Minibinder design against a cyanobacterial AIG2-like protein

The target is a gamma-glutamylcyclotransferase AIG2-like domain-containing protein from Cyanobacteriota.

Target sequence: MTPPDILYLFVYGTLKTGYDPHTKLCQPWLHSHQPALAQGRLYHLPMGYPAMTLEEGWVHGELLIFRNPPDTLLERLDNFEGYYPQLPPDRSAYQRQRIPVYDLDRTPLTTAWGYIMSVAMVQQVRGEWLPEGVWNRQTDLRA

Starting minibinder sequence: MTQDRKAQLALILLLNEAEPEKKDIIFEAYRKAQELAKKEKGIISVFEAFYEYINKAKGEFTFDVEEIFKEVAGR

Folding the sequences together gives this model.
């Protein structure tokens, strides 16, 4: 008997529950989700999407938990986010990395996949720092 | 990948290639593309509009803008 495969994904933007991309790309295979934190900074980009860096700070998001997802789940998420692991990093919008994830009391939960943008790229695209570490559709109106 | 996401990737790739003094041209083209796509909803996507504005300005760049948009369109 093979134990179930478990995939953890930390999301902070349109892959959060309540957004169309979540419903189309995540919800069909989602086991559960909960509010969560990751260490970093969050930015609003002029393109209307958020980006997380690995700078000091706290990013508010959700931990998505998948049990026995299809083998193609990560590939589809990568394509949505614009991550191409076989190309040089500067040919992708985001990089997928394993990051520590915490509950709302900042107690460690697990290591999860997250989509990260470099500080250099955020600066180049003129990202606006979100000091609260929270992005939602109303944040989009600040730009 | 959605048309909005393709536009985002194209913006990033263009900014990676462009000389610093040409980056404002790229941002202005992106801003105009967003306005046109909103005004002409259902007729032109932001990605298609962005290509049109960048292509009109292609003489400002030392790299092949067509190849960047072709690469993004194929993703």
């Amino acid at each position: 008997m093979t134990p179930p495969d478990i995939l953890y994904l930390f999301v902070y933007g349109t892959l959060k529950t309540g957004y169309d991309p979540h419903t189309k790309l995540c919800q069909p295979w989602l086991h559960s989700h909960q509010p969560a934190l990751a260490q970093g900074r969050l930015y609003h980009l002029p393109m209307g999407y958020p980006a997380m860096t690995l700078e000091e700070g706290w990013v508010h998001g959700e931990l998505l938990i998948f049990r026995n997802p299809p083998d193609t789940l990560l590939e589809r998420l990568d394509n949505f986010e614009g991550y191409y692991p076989q190309l040089p990093p500067d040919r992708s919008a985001y990089q997928r990395q394993r990051i520590p994830v915490y509950d709302l009391d900042r107690t460690p939960l697990t290591t999860a996949w997250g989509y990260i943008m470099s500080v250099a790229m955020v600066q180049q695209v003129r990202g606006e720092w979100l000091p609260e570490g929270v992005w939602n559709r109303q944040t989009d109106l600040r730009a | 990948m959605t048309q909005d996401r393709k536009a985002q990737l194209a913006l990033i790739l263009l900014l990676n290639e462009a000389e610093p003094e040409k980056k404002d041209i790229i941002f202005e083209a992106y801003r105009k593309a967003q306005e046109l796509a909103k005004k002409e909803k259902g007729i032109i996507s932001v990605f298609e509009a962005f290509y049109e504005y960048i292509n009109k300005a292609k003489g400002e760049f030392t790299f092949d803008v067509e190849e960047i948009f072709k690469e993004v369109a194929g993703r």

Nothing here is measured in an experiment; all structures and binding effects are computational predictions.

Step 1 makes two swaps in the starting design, M1V and R5M, after which the target is predicted to be bound far worse. Arg5, in the binder's first helix, lies against target Tyr49 and Phe80 and forms a salt bridge with target Glu81. Methionine has no charge to offer and keeps only the Phe80 contact. Val1 gives up the faint contacts of Met1, and binder Leu9 leaves target Ser92. The lost salt bridge is a plausible cause, but the swaps are not separated. The starting design remains the running best.

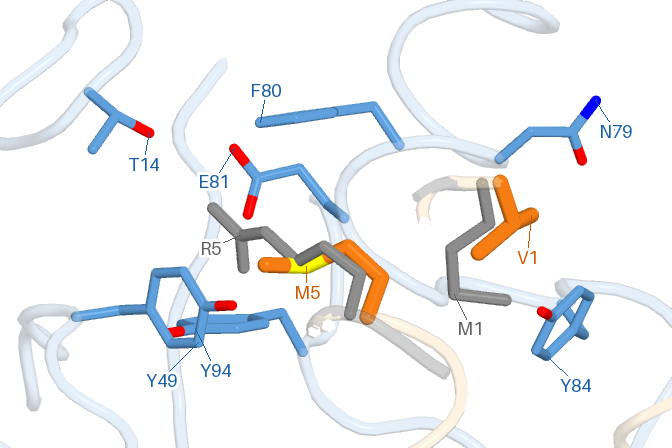
R5M and M1V, with old side chains in gray, new ones in orange, and target residues including Tyr49, Phe80 and Glu81 in blue. Here and below, any dashes link polar atoms that lie close in one sampled model; some don't hold up in repeat predictions, and the text doesn't count them.

Step 2 combines R5I and F27Y, which the prediction treats as a strongly affinity-reducing change. The variant cannot be placed reliably on the target, so its contacts are unknown. Isoleucine cannot replace the charge of Arg5, and tyrosine adds a hydroxyl to a ring in the binder's second helix that rests on target Val125 and Arg126. Either could be responsible, and neither is kept.

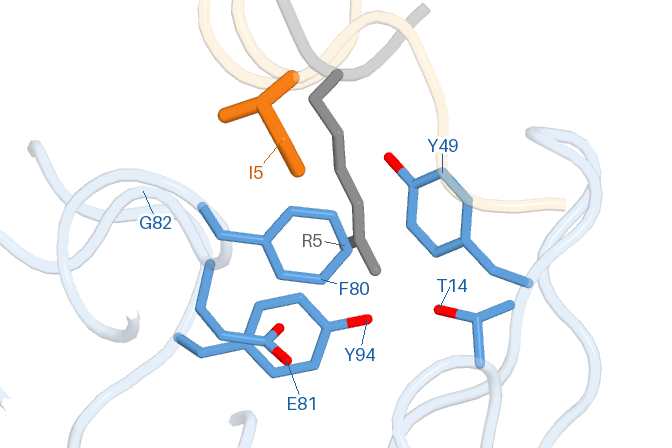
R5I beside target Tyr49, Phe80 and Glu81.

Step 3 tries R5Y alone. Versus the running best, this variant is expected to be much the weaker binder. It has no dependable model, but the result suggests that a ring next to target Tyr49 and Phe80 is no substitute for arginine, which both lies along those rings and pairs with target Glu81. Arg5 stays.

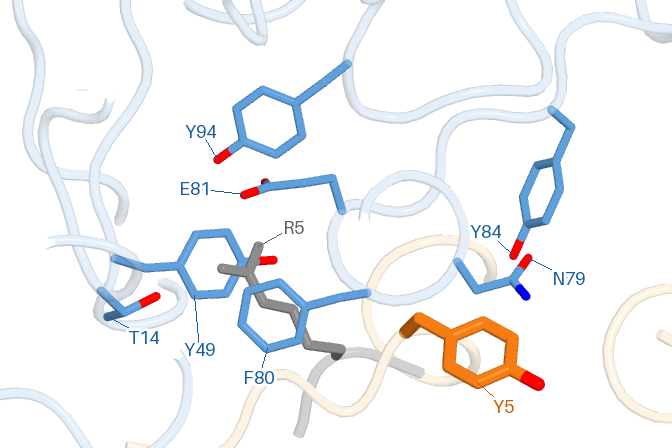
R5Y among target Tyr49, Phe80, Glu81 and Tyr84.

Step 4 is F27A, and the computed result is far weaker binding. Alanine removes the ring that covers target Val125 and Arg126. With the new pose uncertain, it is only an inference that the binder's second helix needs this nonpolar bulk as an anchor. The swap is dropped.

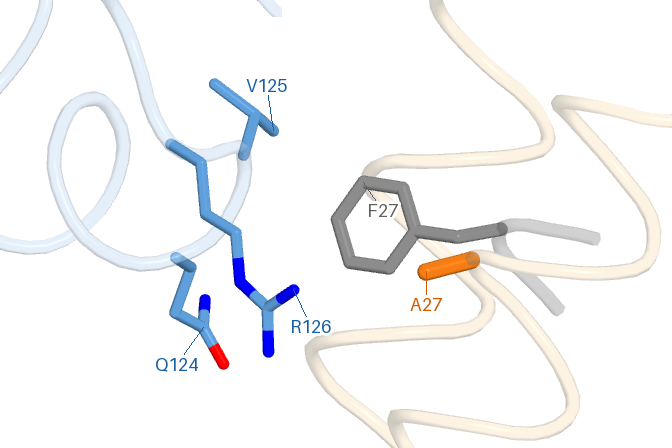
F27A opposite target Gln124, Val125 and Arg126.

Step 5 pairs R5Y with L9F, and the target is predicted to be bound far worse than by the running best. Binder Leu9 normally touches target Tyr84 and Ser92, but no trustworthy pose shows where phenylalanine would go. Since R5Y is already very costly alone, the step shows only that L9F does not rescue it. Both are discarded.

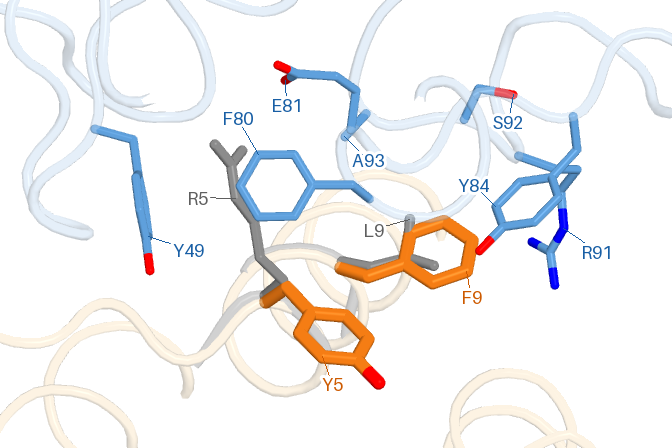
R5Y and L9F laid onto the earlier design's pose, near target Tyr49, Glu81, Tyr84 and Ser92.

Step 6, Q8L in the first helix, is modelled as an affinity-reducing change. Binder Gln8 sits against target Met47, and leucine extends this contact to target Tyr49 and Ala93. Binder Asp4 gains a backbone hydrogen bond to target Tyr49, and binder Leu11 reaches target Val125. In exchange, binder Leu9 leaves target Tyr84, binder Glu17 loses its salt bridge with target Arg91, and binder Lys23 loses its hydrogen bond to target Gln124. The extra local packing seems to come at the expense of polar contacts farther away, and Gln8 stays.

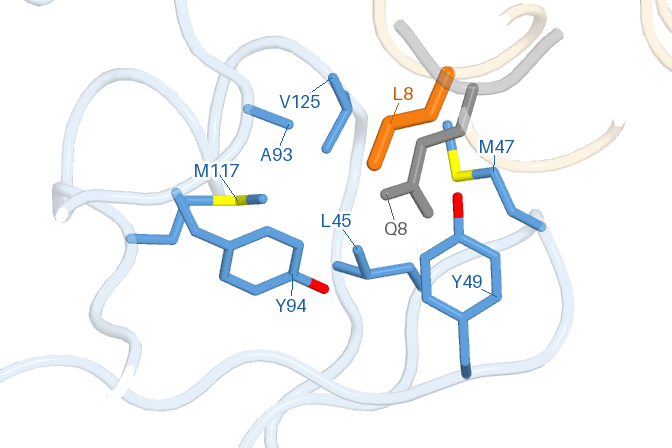
Q8L with target Met47, Tyr49, Ala93 and Tyr94.

Step 7 puts R75K at the binder's C-terminus, and the variant is predicted to be about as good a binder as the running best. Arg75 leans on target Tyr84 and hydrogen-bonds to the backbone of target Arg91, which brings two positive charges close together. Lysine keeps the Tyr84 contact and loses both the hydrogen bond and the close approach of charges, effects that may cancel. The swap is not adopted.

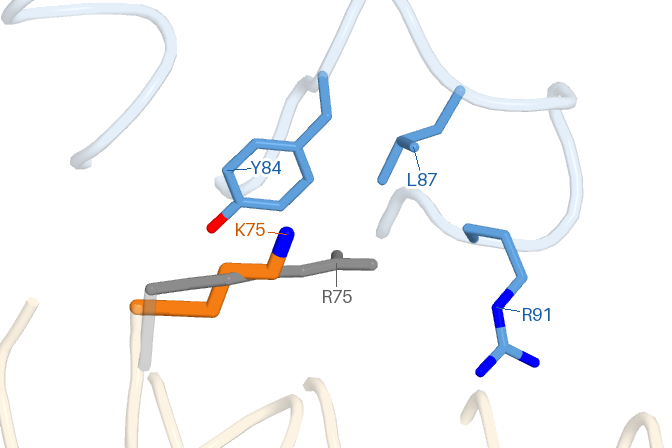
R75K near target Tyr84, Leu87 and Arg91.

Step 8 joins Q8M with E17Q, for which the computation gives weaker binding. Met8 keeps the contact with target Met47 and adds target Leu45 and Tyr94. Farther along the first helix, neutral Gln17 loses the salt bridge with target Arg91 and finds no lasting partner. As in step 6, more packing at position 8 coincides with loss of that bridge, though here the cost cannot be assigned to either swap. Neither is carried forward.

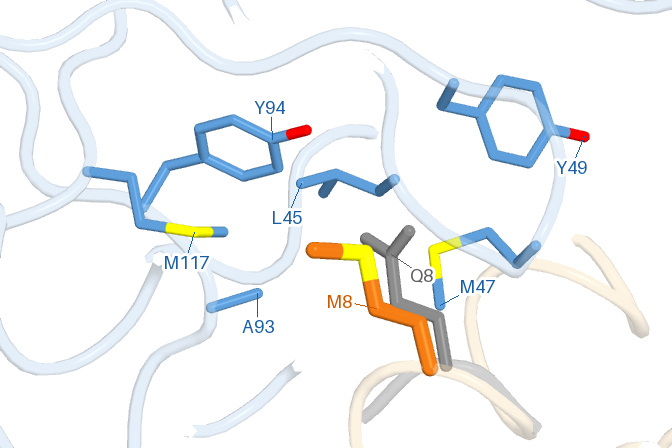
Q8M with target Leu45, Met47 and Tyr94.

In step 9, following L15P, the target is expected to be bound far worse than by the running best. Binder Leu15 fits against target Gln124 and Val125, and the variant has no reliable placement. Proline shortens the side chain and lacks the backbone NH needed for helical hydrogen bonding, so this far into the first helix it probably disturbs the backbone as well as the packing. Leu15 is retained.

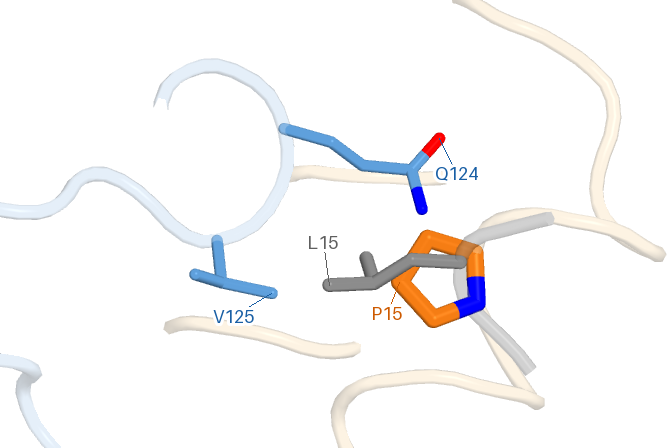
L15P facing target Gln124 and Val125.

Step 10, D4P, is predicted to be an affinity-enhancing change. Aspartate and proline both rest on target Tyr49, so the contacts alone do not explain the gain. Position 4 lies at the start of the binder's first helix, where proline is usually well tolerated. It may steady that turn, and its nonpolar ring may suit tyrosine better than a carboxylate does. The D4P variant becomes the running best.

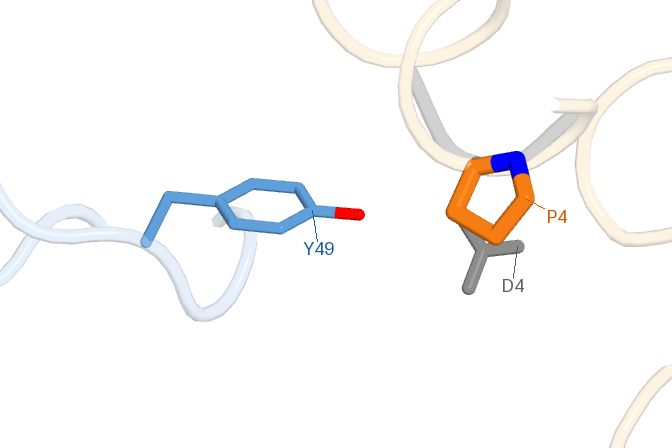
D4P next to target Tyr49.

Step 11 tries F27M. Versus the running best, the variant is modelled as the weaker binder. Methionine still meets target Val125 and Arg126, and binder Lys23 now lies against target Gln124. However, binder Leu15 slips off Val125, and binder Asn16 loses its hydrogen bond to Gln124. A flexible chain seems to support this patch less well than the flat ring, so Phe27 stays.

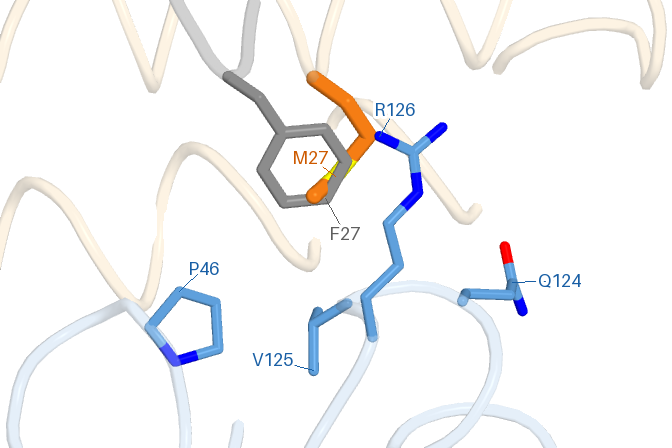
F27M with target Pro46, Gln124, Val125 and Arg126.

Step 12 is R75H, for which tighter binding is computed. Histidine stays on target Tyr84 while giving up arginine's hydrogen bond to the backbone of target Arg91 and its repulsion with that residue. Lysine makes the same trade in step 7 without a gain, so the difference may be that histidine is mostly uncharged, or that its ring suits Tyr84. The running best now carries D4P and R75H.

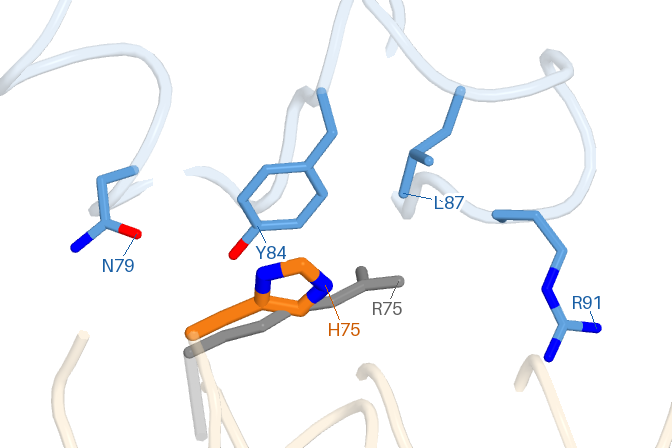
R75H near target Asn79, Tyr84, Leu87 and Arg91.

Step 13 makes Y30F in the second helix, and the target is predicted to be bound about as well as by the running best. Binder Tyr30 contacts target Met47. Phenylalanine does too and adds target Pro46, while binder Leu11 loses touch with Met47. In this background the hydroxyl appears to give little net benefit. The running best keeps Tyr30.

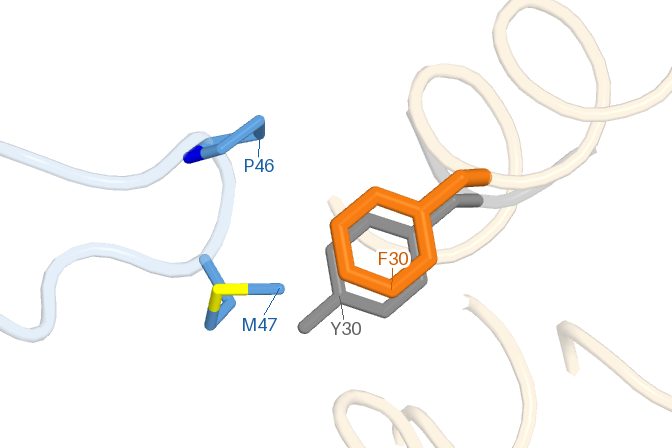
Y30F beside target Pro46 and Met47.

Step 14 combines E17Q and H75L, a strongly affinity-reducing change in the prediction. Leu75 touches target Tyr84 as histidine does, whereas Gln17 only grazes target Arg91 in place of the salt bridge. Both variants containing E17Q fare worse, which points toward that charge pair, but the swap is not tested alone and leucine may share the blame. Both swaps are set aside.

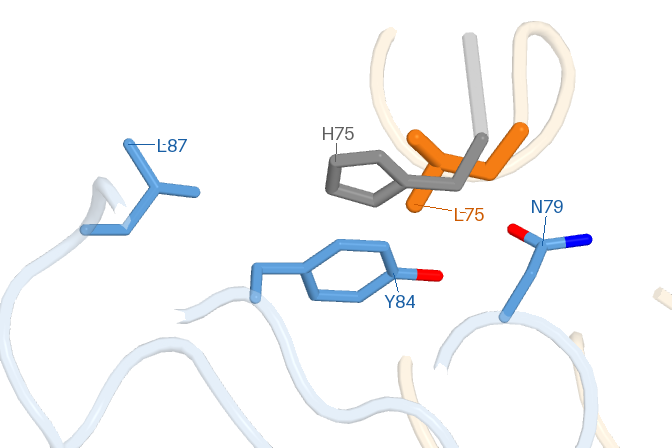
H75L near target Asn79, Tyr84 and Leu87.

Step 15 brings N16S together with H75R, and the variant is expected to be by far the weaker binder. Binder Asn16 hydrogen-bonds to the backbone of target Asp90 and to target Gln124, while the shorter serine hardly reaches either. Arg75 restores its backbone hydrogen bond and its charge repulsion with target Arg91. Undoing step 12 probably explains part of the loss, and the missing asparagine bonds plausibly add to it. The running best is unchanged.

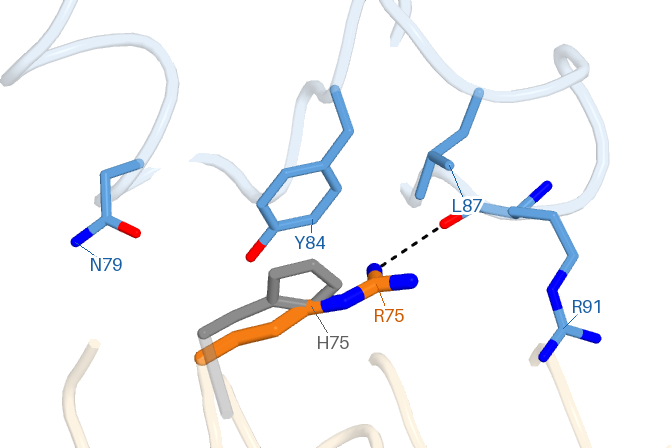
H75R with target Asn79, Tyr84, Leu87 and Arg91.

Step 16 places M1T at the binder's N-terminus, and weaker binding is computed. Met1 only brushes target Asn79, Phe80, Gly82 and Tyr84. Threonine makes no persistent contact, while binder Leu9 gains one with Tyr84. These small shifts do not clearly account for the result. Met1 is kept.

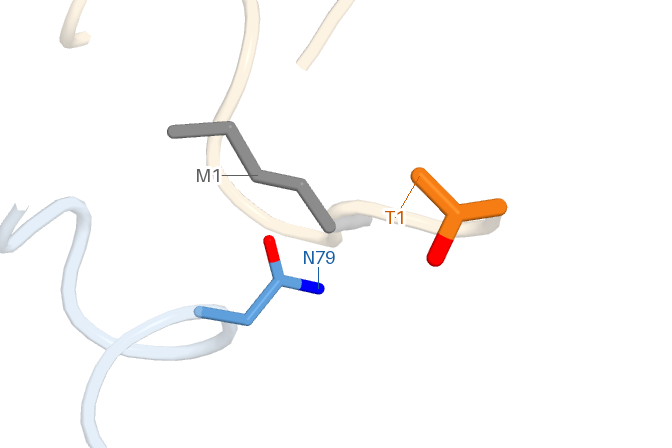
M1T near target Asn79, with the old binder laid onto the new pose.

In step 17, following I12W, the target is predicted to be bound far worse than by the running best. Ile12, midway along the binder's first helix, fits against target Ala93 and Met121. Tryptophan keeps Met121 but trades Ala93 for target Val125. Binder Pro4 leaves target Tyr49, and binder Asn16 loses its bond to the backbone of target Asp90. Binder Arg5 loses a hydrogen bond to target Thr14 and engages target Glu81 more extensively. Changes on both sides of the swap suggest that the large ring displaces the helix, and Ile12 stays.

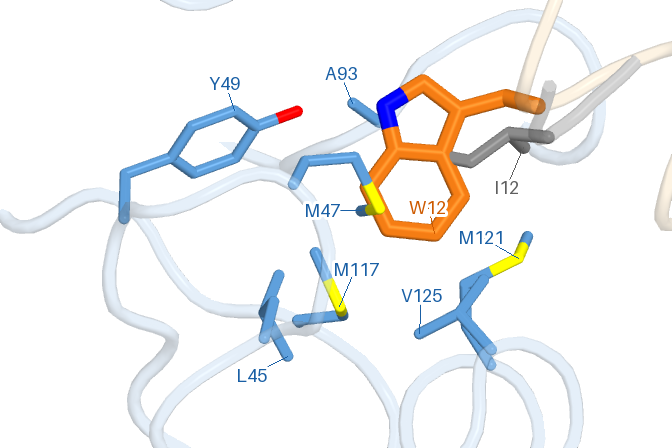
I12W among target Met47, Ala93, Met121 and Val125.

Step 18 pairs L11M with F50L, and the change is modelled as affinity-enhancing. Met11 lies against target Met47, as leucine does. Position 50, in the binder's third helix, makes no lasting contact with the target before or after. New hydrogen bonds appear from binder Gln8 to target Tyr94 and from binder Tyr30 to the backbone of target Met47. The more flexible methionine, a small adjustment within the binder, or both may let these groups settle, so neither swap gets sole credit. Both join the running best.

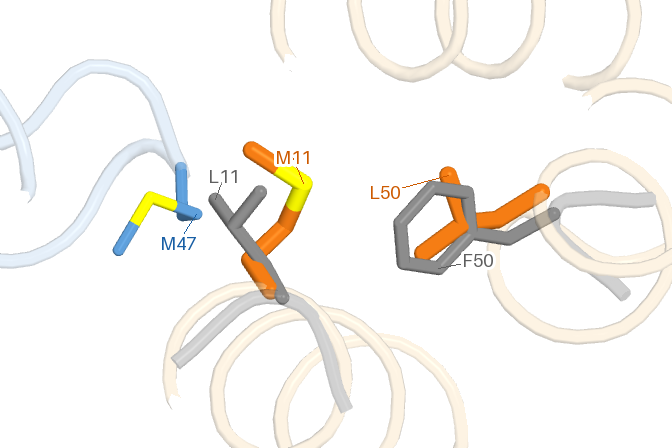
L11M and F50L, shown with target Met47.

Step 19 tries L13R in the first helix. Versus the running best, the variant is predicted to be the weaker binder. Leu13 lies along target Arg91, and arginine keeps that contact but sets a positive charge beside it. Binder Glu17 loses its salt bridge with Arg91, and binder Gln8 loses its bond to target Tyr94. Charge repulsion is the likely cause, and Leu13 is retained.

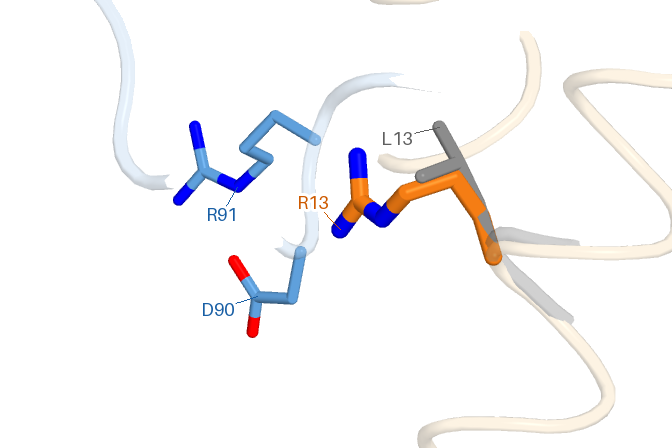
L13R beside target Asp90 and Arg91.

The best design overall comes from step 18 and carries D4P, L11M, F50L and R75H. It is predicted to bind far better than the starting design, and its interface is modelled with confidence.

Final sequence: MTQPRKAQLAMILLLNEAEPEKKDIIFEAYRKAQELAKKEKGIISVFEALYEYINKAKGEFTFDVEEIFKEVAGH

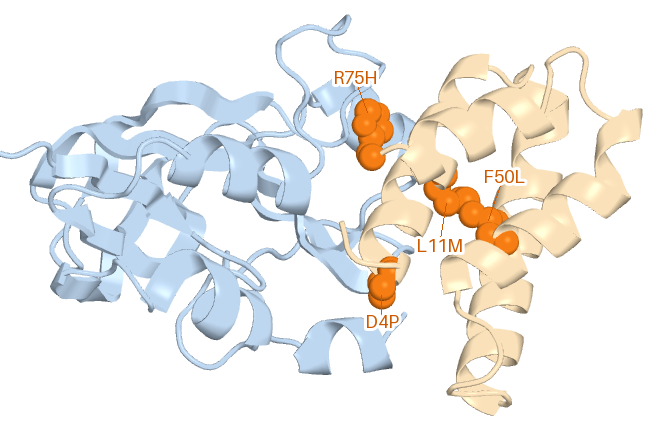
The whole final complex, with the target in pale blue, the binder in pale orange, and side chains that differ from the start as orange spheres.

The predictions favor a binder whose first helix carries most of the interface. Position 5 wants arginine, which lies along target Tyr49 and Phe80, pairs with target Glu81 and hydrogen-bonds to target Thr14. Proline suits position 4 against Tyr49. Moderately sized nonpolar side chains at binder positions 9, 11, 12, 13 and 15 cover target Met47, the Arg91 to Ala93 loop, Met121 and Val125. Among them, binder Gln8 and Asn16 supply hydrogen bonds through their amides. Met11 is supported only together with Leu50.

Beyond that helix, the predictions favor phenylalanine at binder position 27 against target Val125 and Arg126, and accept tyrosine or phenylalanine at position 30 against target Met47. Binder Lys23 and Asp24 add polar contacts with target Gln124 and Arg126, though neither is varied. Around target Arg91, the favored design has acidic partners at binder positions 17 and 71, with histidine at 75 resting on target Tyr84. The things to avoid are positive charge near Arg91, replacement of binder Arg5 or Phe27, a bulky ring at position 12, proline deep in the first helix, and nonpolar packing gained at the cost of existing salt bridges and hydrogen bonds.